Side-chain swaps in a nanobody against a Crp-like helix-turn-helix protein

The target is a Crp-like helix-turn-helix domain protein from Hyphomicrobiales, possibly one domain of a longer chain.

Target sequence: MHIHERLARWLLMSHDRVDGDEIILTHDFIALMLGVRRPSITTGLHLLEGKKLVRSERGRITIRDRRGLEDFAGEAYGKPEEEYSQLFGPQN

Starting nanobody (VHH): EVQLVESGGGLVQPGGSLRLSCAASGFTSRIYLAAWFRQAPGKEREFVAESWRGYPALYGASVVGRFTMSRDDSKNTVYLQMNSLRAEDTAVYYCAALVVRSRRGVDDYWGQGTLVTVSS

Computed backbone of the complex, before any changes:
């Protein structure tokens, strides 16, 4: 699975837990969780923004097209944890 | 407002075990992601484990099968059981949390860390 699909999953998980469509996330935290450098998160956000799935402003990400973001994340989003681990690596 | 405090670190022999705790104070019921990270001397911070509220934990490749993360949401406390410890597990271990704020946004919080040393 590509890093941008993992980023989309992360945004969807956060969106499920906040009120409204705005997510204020630390890019450094996401980069650490996904095992990538911060520029990769910035690049991924630009990609999603170019697809009109999100709007990325300094320190704020707005979900514009939830269904489109779900489609972009594909099978990575909504799967049980054990299936998610199989897609990305060994399960504990 | 919100504080995370790690405890349980110490000196342990290779093959030994330690249990780390991360106690949260000032938190509401809006913690939706807890995680453990570690940083060895001279290295970048490394992901160890994460647990989304209501989901089983996921682990980094270097610790899977040896470490077990758990949460007690009623006490806002997160645990990391570390078994079969190796010298390369020596690091400062940090607890982190993402918290839902009222109305809008998510905030991240980090503890100060607890040192784990695995040495003969």

The site on the target includes the helical residues W10, M13, R17, F29, L32 and M33, along with the loops and short strand running from V18 to T26. Numbering is sequential along each chain, with no antibody scheme applied.

At the start, binder W52 in CDR2 rests against target W10, M13 and R17. Binder L33 and A35 in CDR1, several CDR3 residues, and framework residues including F37 and W110 together cover the nonpolar patch of target F29, L32 and M33.

All structures here are computed, not measured, as is every verdict on whether binding rises, falls or holds. Each design is made from the parent sequence, meaning the best so far, and compared with it.

1. P56G in CDR2, with V100G and R103P in CDR3, leaves predicted binding unchanged. Binder V100 and R103 only graze target R17 and D19, and their replacements make no lasting contact. The binder shifts, with its G56 brushing target E81 and its L58 meeting target S85. The lost contacts probably contribute little, and the parent sequence stays.

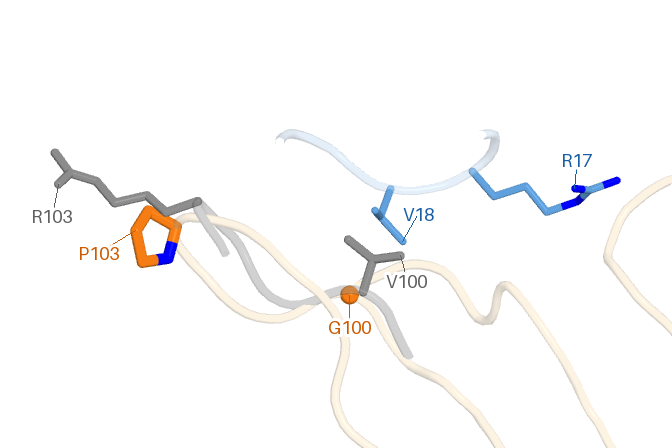
V100G and R103P near target R17 and V18, with old side chains gray, new ones orange and target residues blue. Here and below, any dashes link polar atoms that lie close in one sampled model; some don't hold up in repeat predictions, and the text doesn't count them.

2. The combination of A35Q in CDR1, W52R in CDR2 and L98I in CDR3 is predicted to be harmful. In the parent sequence, A35 touches target M33, W52 covers target W10, M13 and R17, and L98 lies on target L25 and F29. The variant cannot be placed reliably, so its contacts are unknown. Polar groups may suit these largely nonpolar spots poorly.

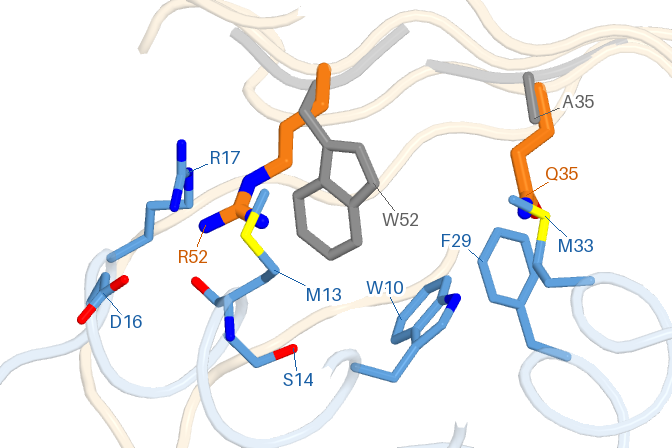
W52R and A35Q, overlaid on the parent's pose, among target W10, M13, R17, F29 and M33.

3. With L33E in CDR1, Y55D in CDR2 and R103F in CDR3, the design underperforms in silico and has no trustworthy pose. Binder L33 normally nestles among target W10, F29 and M33, while Y55 leans on target M13 and R17. Burying a carboxylate in place of the leucine is a plausible cost, though the swaps cannot be separated.

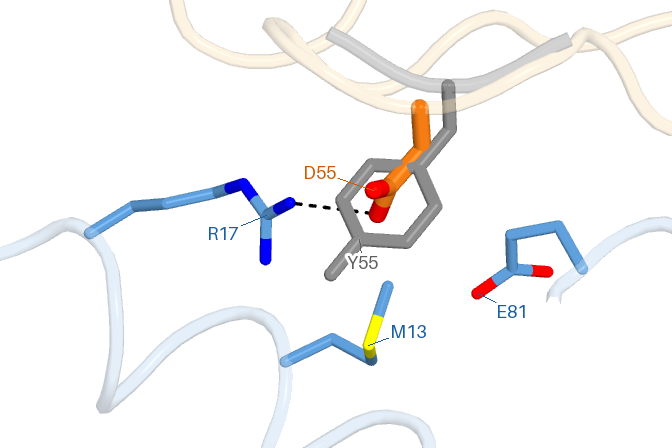
Y55D beside target M13, R17 and E81.

4. P56S in CDR2 and V106A in CDR3 are predicted to be harmless. Binder S56 just reaches target E81. The valine skims target V18 and I24, whereas the smaller alanine settles against I24. These small adjustments bring no clear advantage and are not kept.

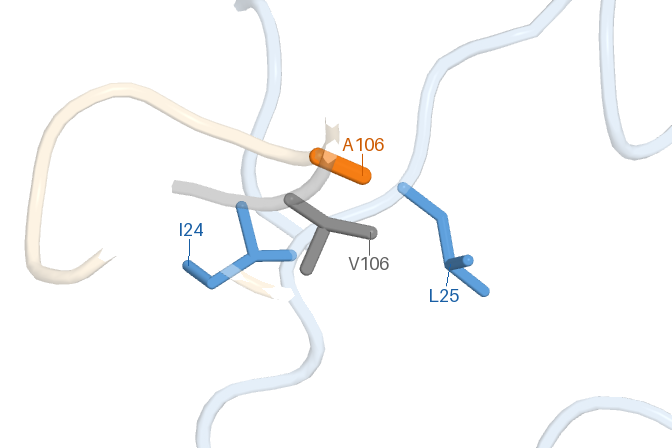
V106A near target I24 and L25, with the old binder overlaid on the new pose.

5. After Y32L in CDR1, Y59D in CDR2 and R103Y in CDR3, predicted binding is unchanged. Leucine lies against target R17 as tyrosine does, suggesting that this contact needs no aromatic ring. Neither of the other new side chains engages the target steadily, and the parent sequence stands.

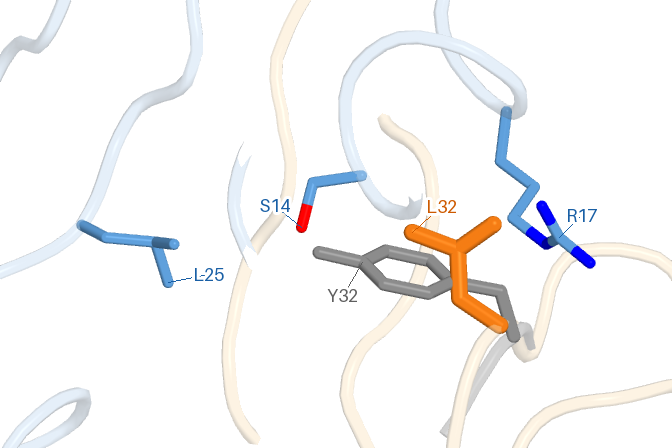
Y32L with target S14, R17 and L25.

6. Swapping in Y55H in CDR2, plus R104L and D108W in CDR3, is predicted to be harmless. In a shifted pose, binder H55 gives up the tyrosine's contact with target M13 but hydrogen-bonds to target R17 and E81. Binder W108 meets target F29, as the aspartate does, and L104 grazes target I24. Gains and losses may cancel, and nothing is carried forward.

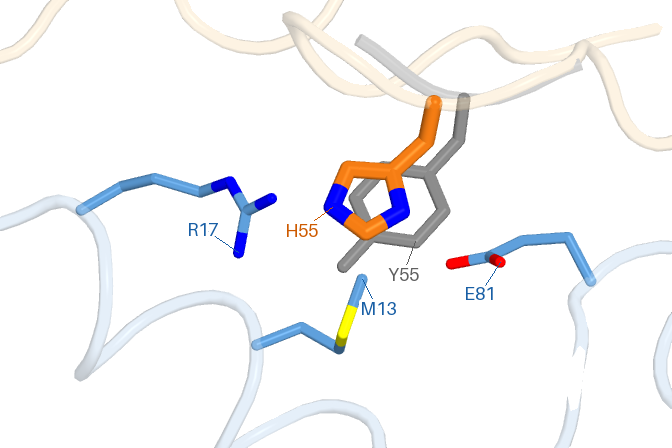
Y55H among target M13, R17 and E81.

7. Y55G and L58R in CDR2, with R104T in CDR3, perform on a par with the parent sequence in silico and are not adopted. Glycine drops the contacts with target M13 and R17, while binder residue 58 moves from target Y84 to M13. Binder T104 has no steady partner. As the binder resettles, its W52 gains target V18, I23 and L25, and its W110 loses target F29. The ring at position 55 looks dispensable.

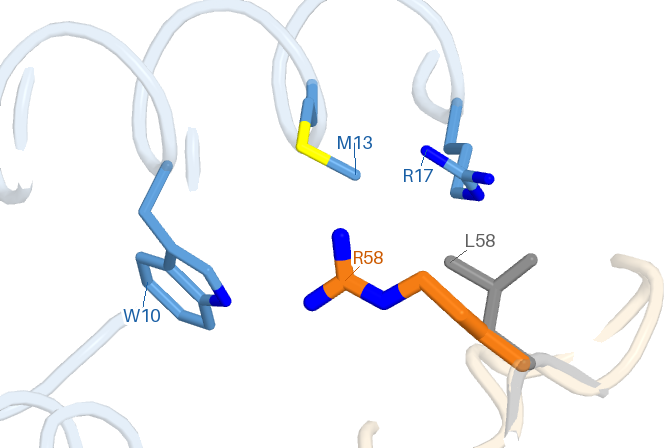
L58R near target W10, M13 and R17, with the old binder overlaid on the new pose.

8. Predicted binding is reduced by A35Q in CDR1 together with R103F and G105A in CDR3. No dependable pose emerges. Binder R103 and G105 have little or no contact in the parent sequence, whereas A35 sits on target M33. Both designs containing A35Q fare poorly, hinting that glutamine is too long or polar there, though it is not tested alone.

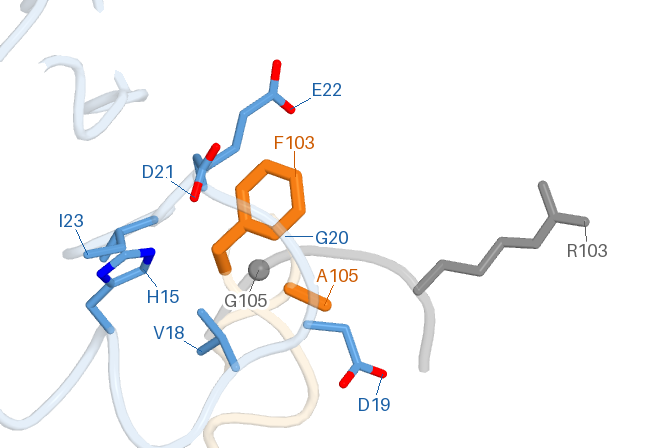
R103F and G105A, overlaid on the parent's pose, beside target V18 through I23.

9. A design carrying W52I and P56R in CDR2 and V106L in CDR3 underperforms in silico. Its placement is uncertain, so only the old contacts offer clues. Of the three binder residues, only W52 is substantially engaged, and isoleucine probably cannot match the reach of its flat ring across target W10, M13 and R17.

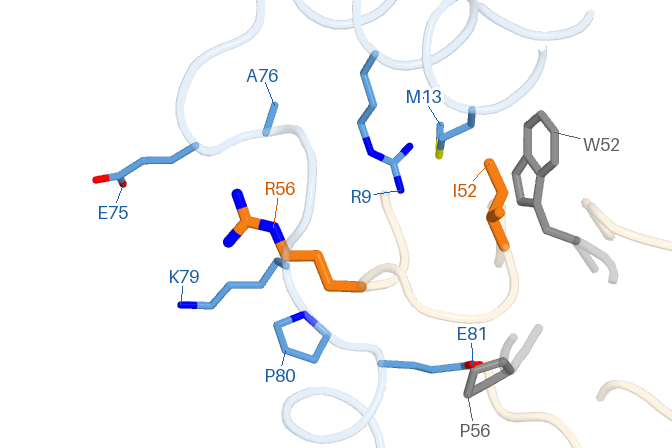
W52I and P56R with target R9, M13, K79, P80 and E81.

10. Y55G and L58R in CDR2, now without R104T, leave predicted binding unchanged. Again the binder moves, its G55 loses contact and its R58 takes up target M13, perhaps standing in for the tyrosine. Binder W52 gains target L25 while W110 leaves target F29. The likeness to design 7 suggests that R104T matters little there. The parent sequence is retained.

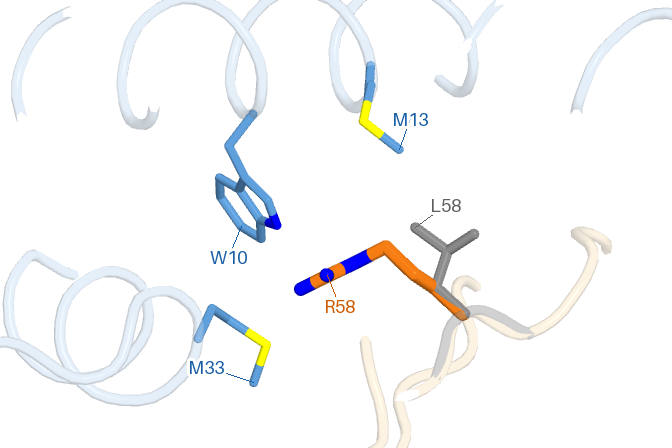
L58R near target W10, M13 and M33, with the old binder overlaid on the new pose.

11. Pairing Y32D in CDR1 with W52F in CDR2 is predicted to be harmful. Both original side chains press on target R17, and the variant yields no reliable complex. Aspartate might seem a natural partner for arginine, but it offers little packing surface, and phenylalanine is smaller than tryptophan. Either loss could be responsible.

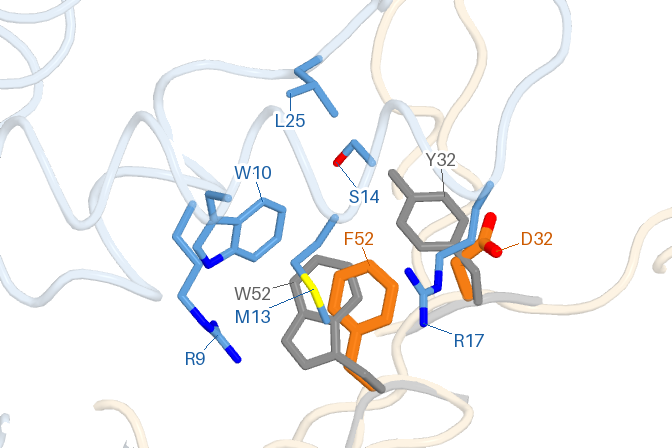
W52F and Y32D, overlaid on the parent's pose, by target W10, M13, S14 and R17.

12. With R53S and L58R in CDR2 and D107I in CDR3, predicted binding is improved. Binder S53 keeps the backbone hydrogen bond to target R17, and I107, like the aspartate, has no steady partner. The pose shifts: binder R58 sits near the like-charged target R6 instead of on Y84, and binder F47 loses target M33. These contacts do not explain the gain. All three swaps enter the parent sequence.

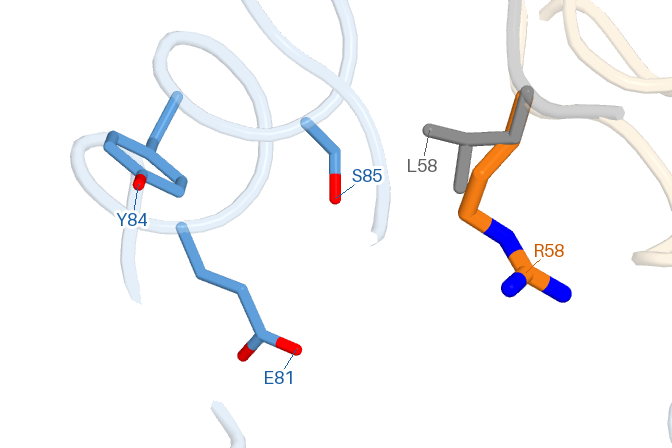
L58R with target E81, Y84 and S85.

13. Y32R in CDR1 and Y55F in CDR2 reduce predicted binding. The tyrosines contact target R17, with Y55 also on target M13, but the variant's pose is unresolved. Since position 55 has tolerated histidine and glycine, repulsion between the new arginine and target R17 is the likelier cause.

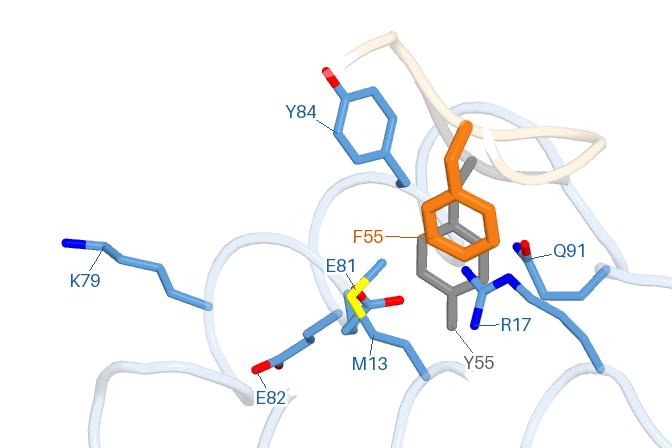
Y55F among target M13, R17, E81 and Y84.

14. Given Y32V in CDR1 and G105S and D108L in CDR3, the design outperforms the parent sequence in silico by a wide margin. Binder V32 holds on to target R17, and S105 firms up a faint contact with target E22. Binder L108 keeps target L25 and F29, nonpolar neighbors that should suit leucine better than aspartate, and adds a backbone hydrogen bond with target I24. In the shifted pose, binder R30 hydrogen-bonds to the backbone of target R17, binder L33 and F37 pick up target F29, and binder R58 escapes target R6. Pairing of CDR3 with the target strand may underlie the gain, though no single swap can be credited. All three are carried forward.

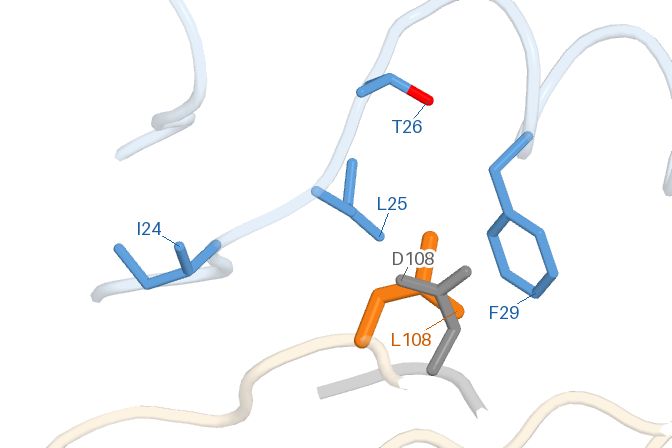
D108L beside target I24, L25, T26 and F29.

15. The CDR3 swaps R103S, R104T and S105E are predicted to be very harmful. In the parent sequence, R103 and R104 make backbone hydrogen bonds along target D19 through E22. Binder S103 now merely rests on target D19, while T104 and E105 disengage. Binder V106 and L108 also lose backbone bonds to target E22 and I24, respectively. The loop appears to peel away, perhaps because losing two arginines and adding a glutamate suits this acidic stretch poorly.

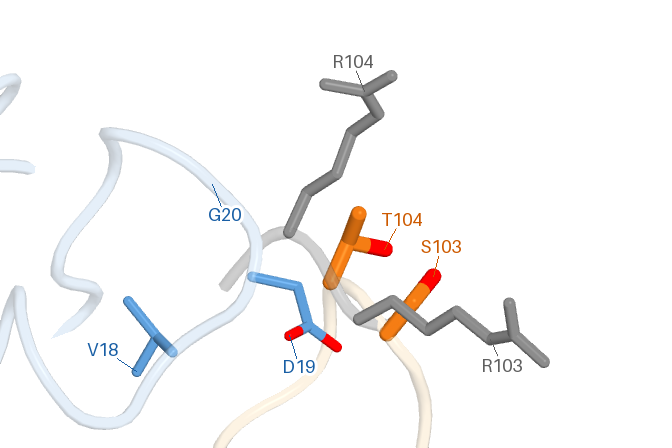
R103S and R104T near target V18, D19 and G20.

16. Predicted binding is sharply reduced with P56E in CDR2 and L98V and I107V in CDR3. Binder P56, by now lying on target Y84 and F88, gives way to a glutamate with no steady contact. Binder V98 keeps target L25 but exchanges W10 for F29, and V107 no longer holds target I24. Binder A96, R104 and S105 each lose a contact too. Shortening two nonpolar side chains may loosen CDR3, although losing the proline could also matter.

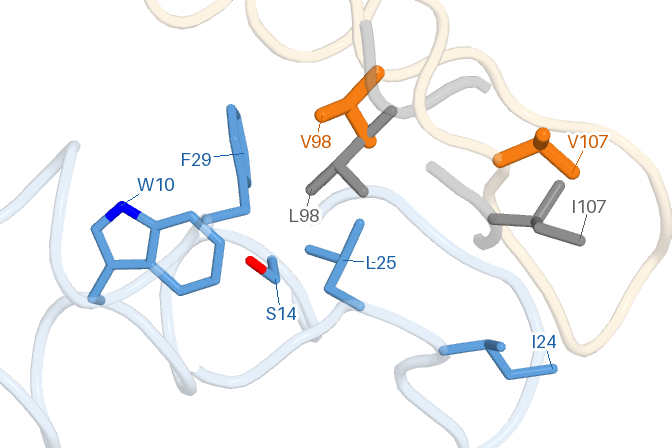
L98V and I107V with target W10, I24, L25 and F29.

17. Together, Y55G in CDR2 and V106A in CDR3 are predicted to be helpful. Glycine gives up target M13 and E81. Alanine sheds packing against target V18 and I23 but preserves the backbone bonds to E22 and I24. Binder P56, A96 and R104 also lose contacts, so the interface offers no evident reason for the gain. Both swaps join the parent sequence. Each appeared earlier in a neutral design, so their value may depend on the surrounding sequence.

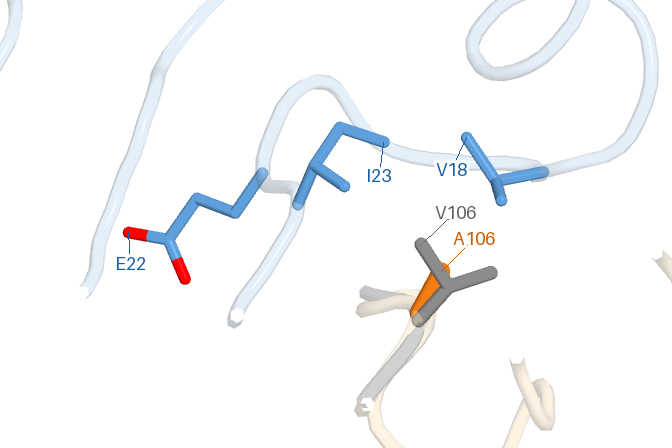
V106A beside target V18, E22 and I23.

18. Combining P56Y in CDR2 with A96W and L98N in CDR3 gives a design that underperforms badly in silico. Binder Y56 reaches target M13 and W96 lands on target F29, but framework W110 loses both target F29 and L32, possibly crowded out by the new tryptophan. Binder L98's packing on target I23 is replaced by the glancing contacts of a polar asparagine with target W10, I24 and L25.

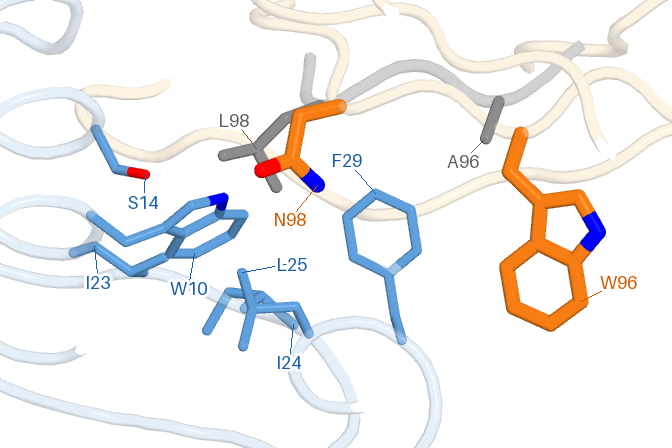
L98N and A96W among target W10, I23, I24, L25 and F29.

19. R104Y, A106V and I107G, all in CDR3, greatly reduce predicted binding. Binder residue 104 leaves target D19 and G20 for backbone bonds with D21 and E22, and V106 regains target V18 and I23. Binder G107 scarcely reaches target I24. Losing the isoleucine's packing, adding flexibility and removing a positive charge near acidic residues may all contribute.

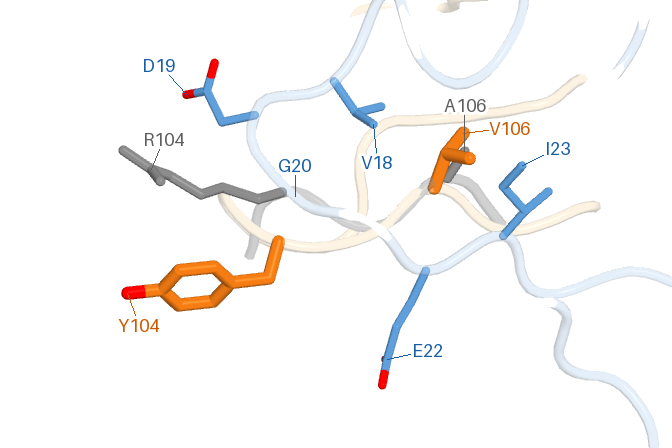
A106V and R104Y along target V18, D19, G20, E22 and I23.

The best design overall is design 17, which carries Y32V, R53S, Y55G, L58R, G105S, V106A, D107I and D108L. It far outperforms the starting nanobody in silico, and its interface is modelled with confidence.

Final sequence: EVQLVESGGGLVQPGGSLRLSCAASGFTSRIVLAAWFRQAPGKEREFVAESWSGGPARYGASVVGRFTMSRDDSKNTVYLQMNSLRAEDTAVYYCAALVVRSRRSAILYWGQGTLVTVSS

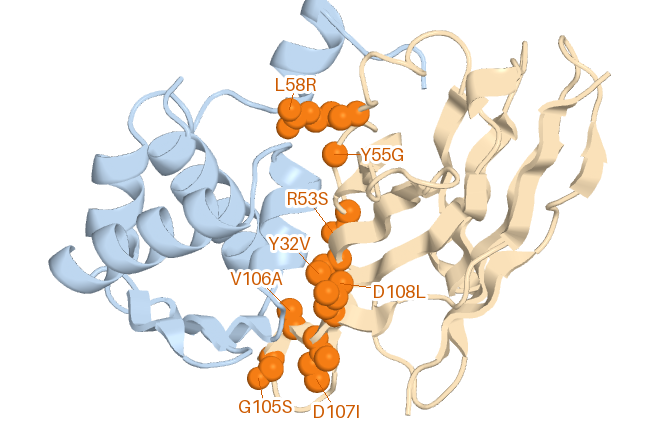
The whole final complex, with the target pale blue, the binder pale orange and side chains that differ from the start as orange spheres.

The predictions favor a binder that covers target F29, L32 and M33 with nonpolar side chains, here L33, a small A35, and framework F37, F47 and W110. They favor tryptophan at binder position 52, spanning target W10, M13, S14 and R17, since every design replacing it fares worse. Against target R17, they favor an uncharged residue such as valine at position 32, supported by hydrogen bonds from binder R30 and S53. Position 55 needs no side chain.

In CDR3, the predictions favor backbone pairing with target G20, E22 and I24 through binder R104, A106 and L108. The preferred side chains are arginine at 104 beside target D19, small residues at 105 and 106, isoleucine at 107 on target I24, and leucines at 98 and 108 against target I23, L25 and F29.

Because the swaps come in groups, these preferences are inferences. With that caution, the predictions argue against charge at binder positions 32 and 33, glutamine at 35, bulk at 96, shorter side chains at 98 and 107, and a more acidic CDR3 facing the target's acidic loop and strand.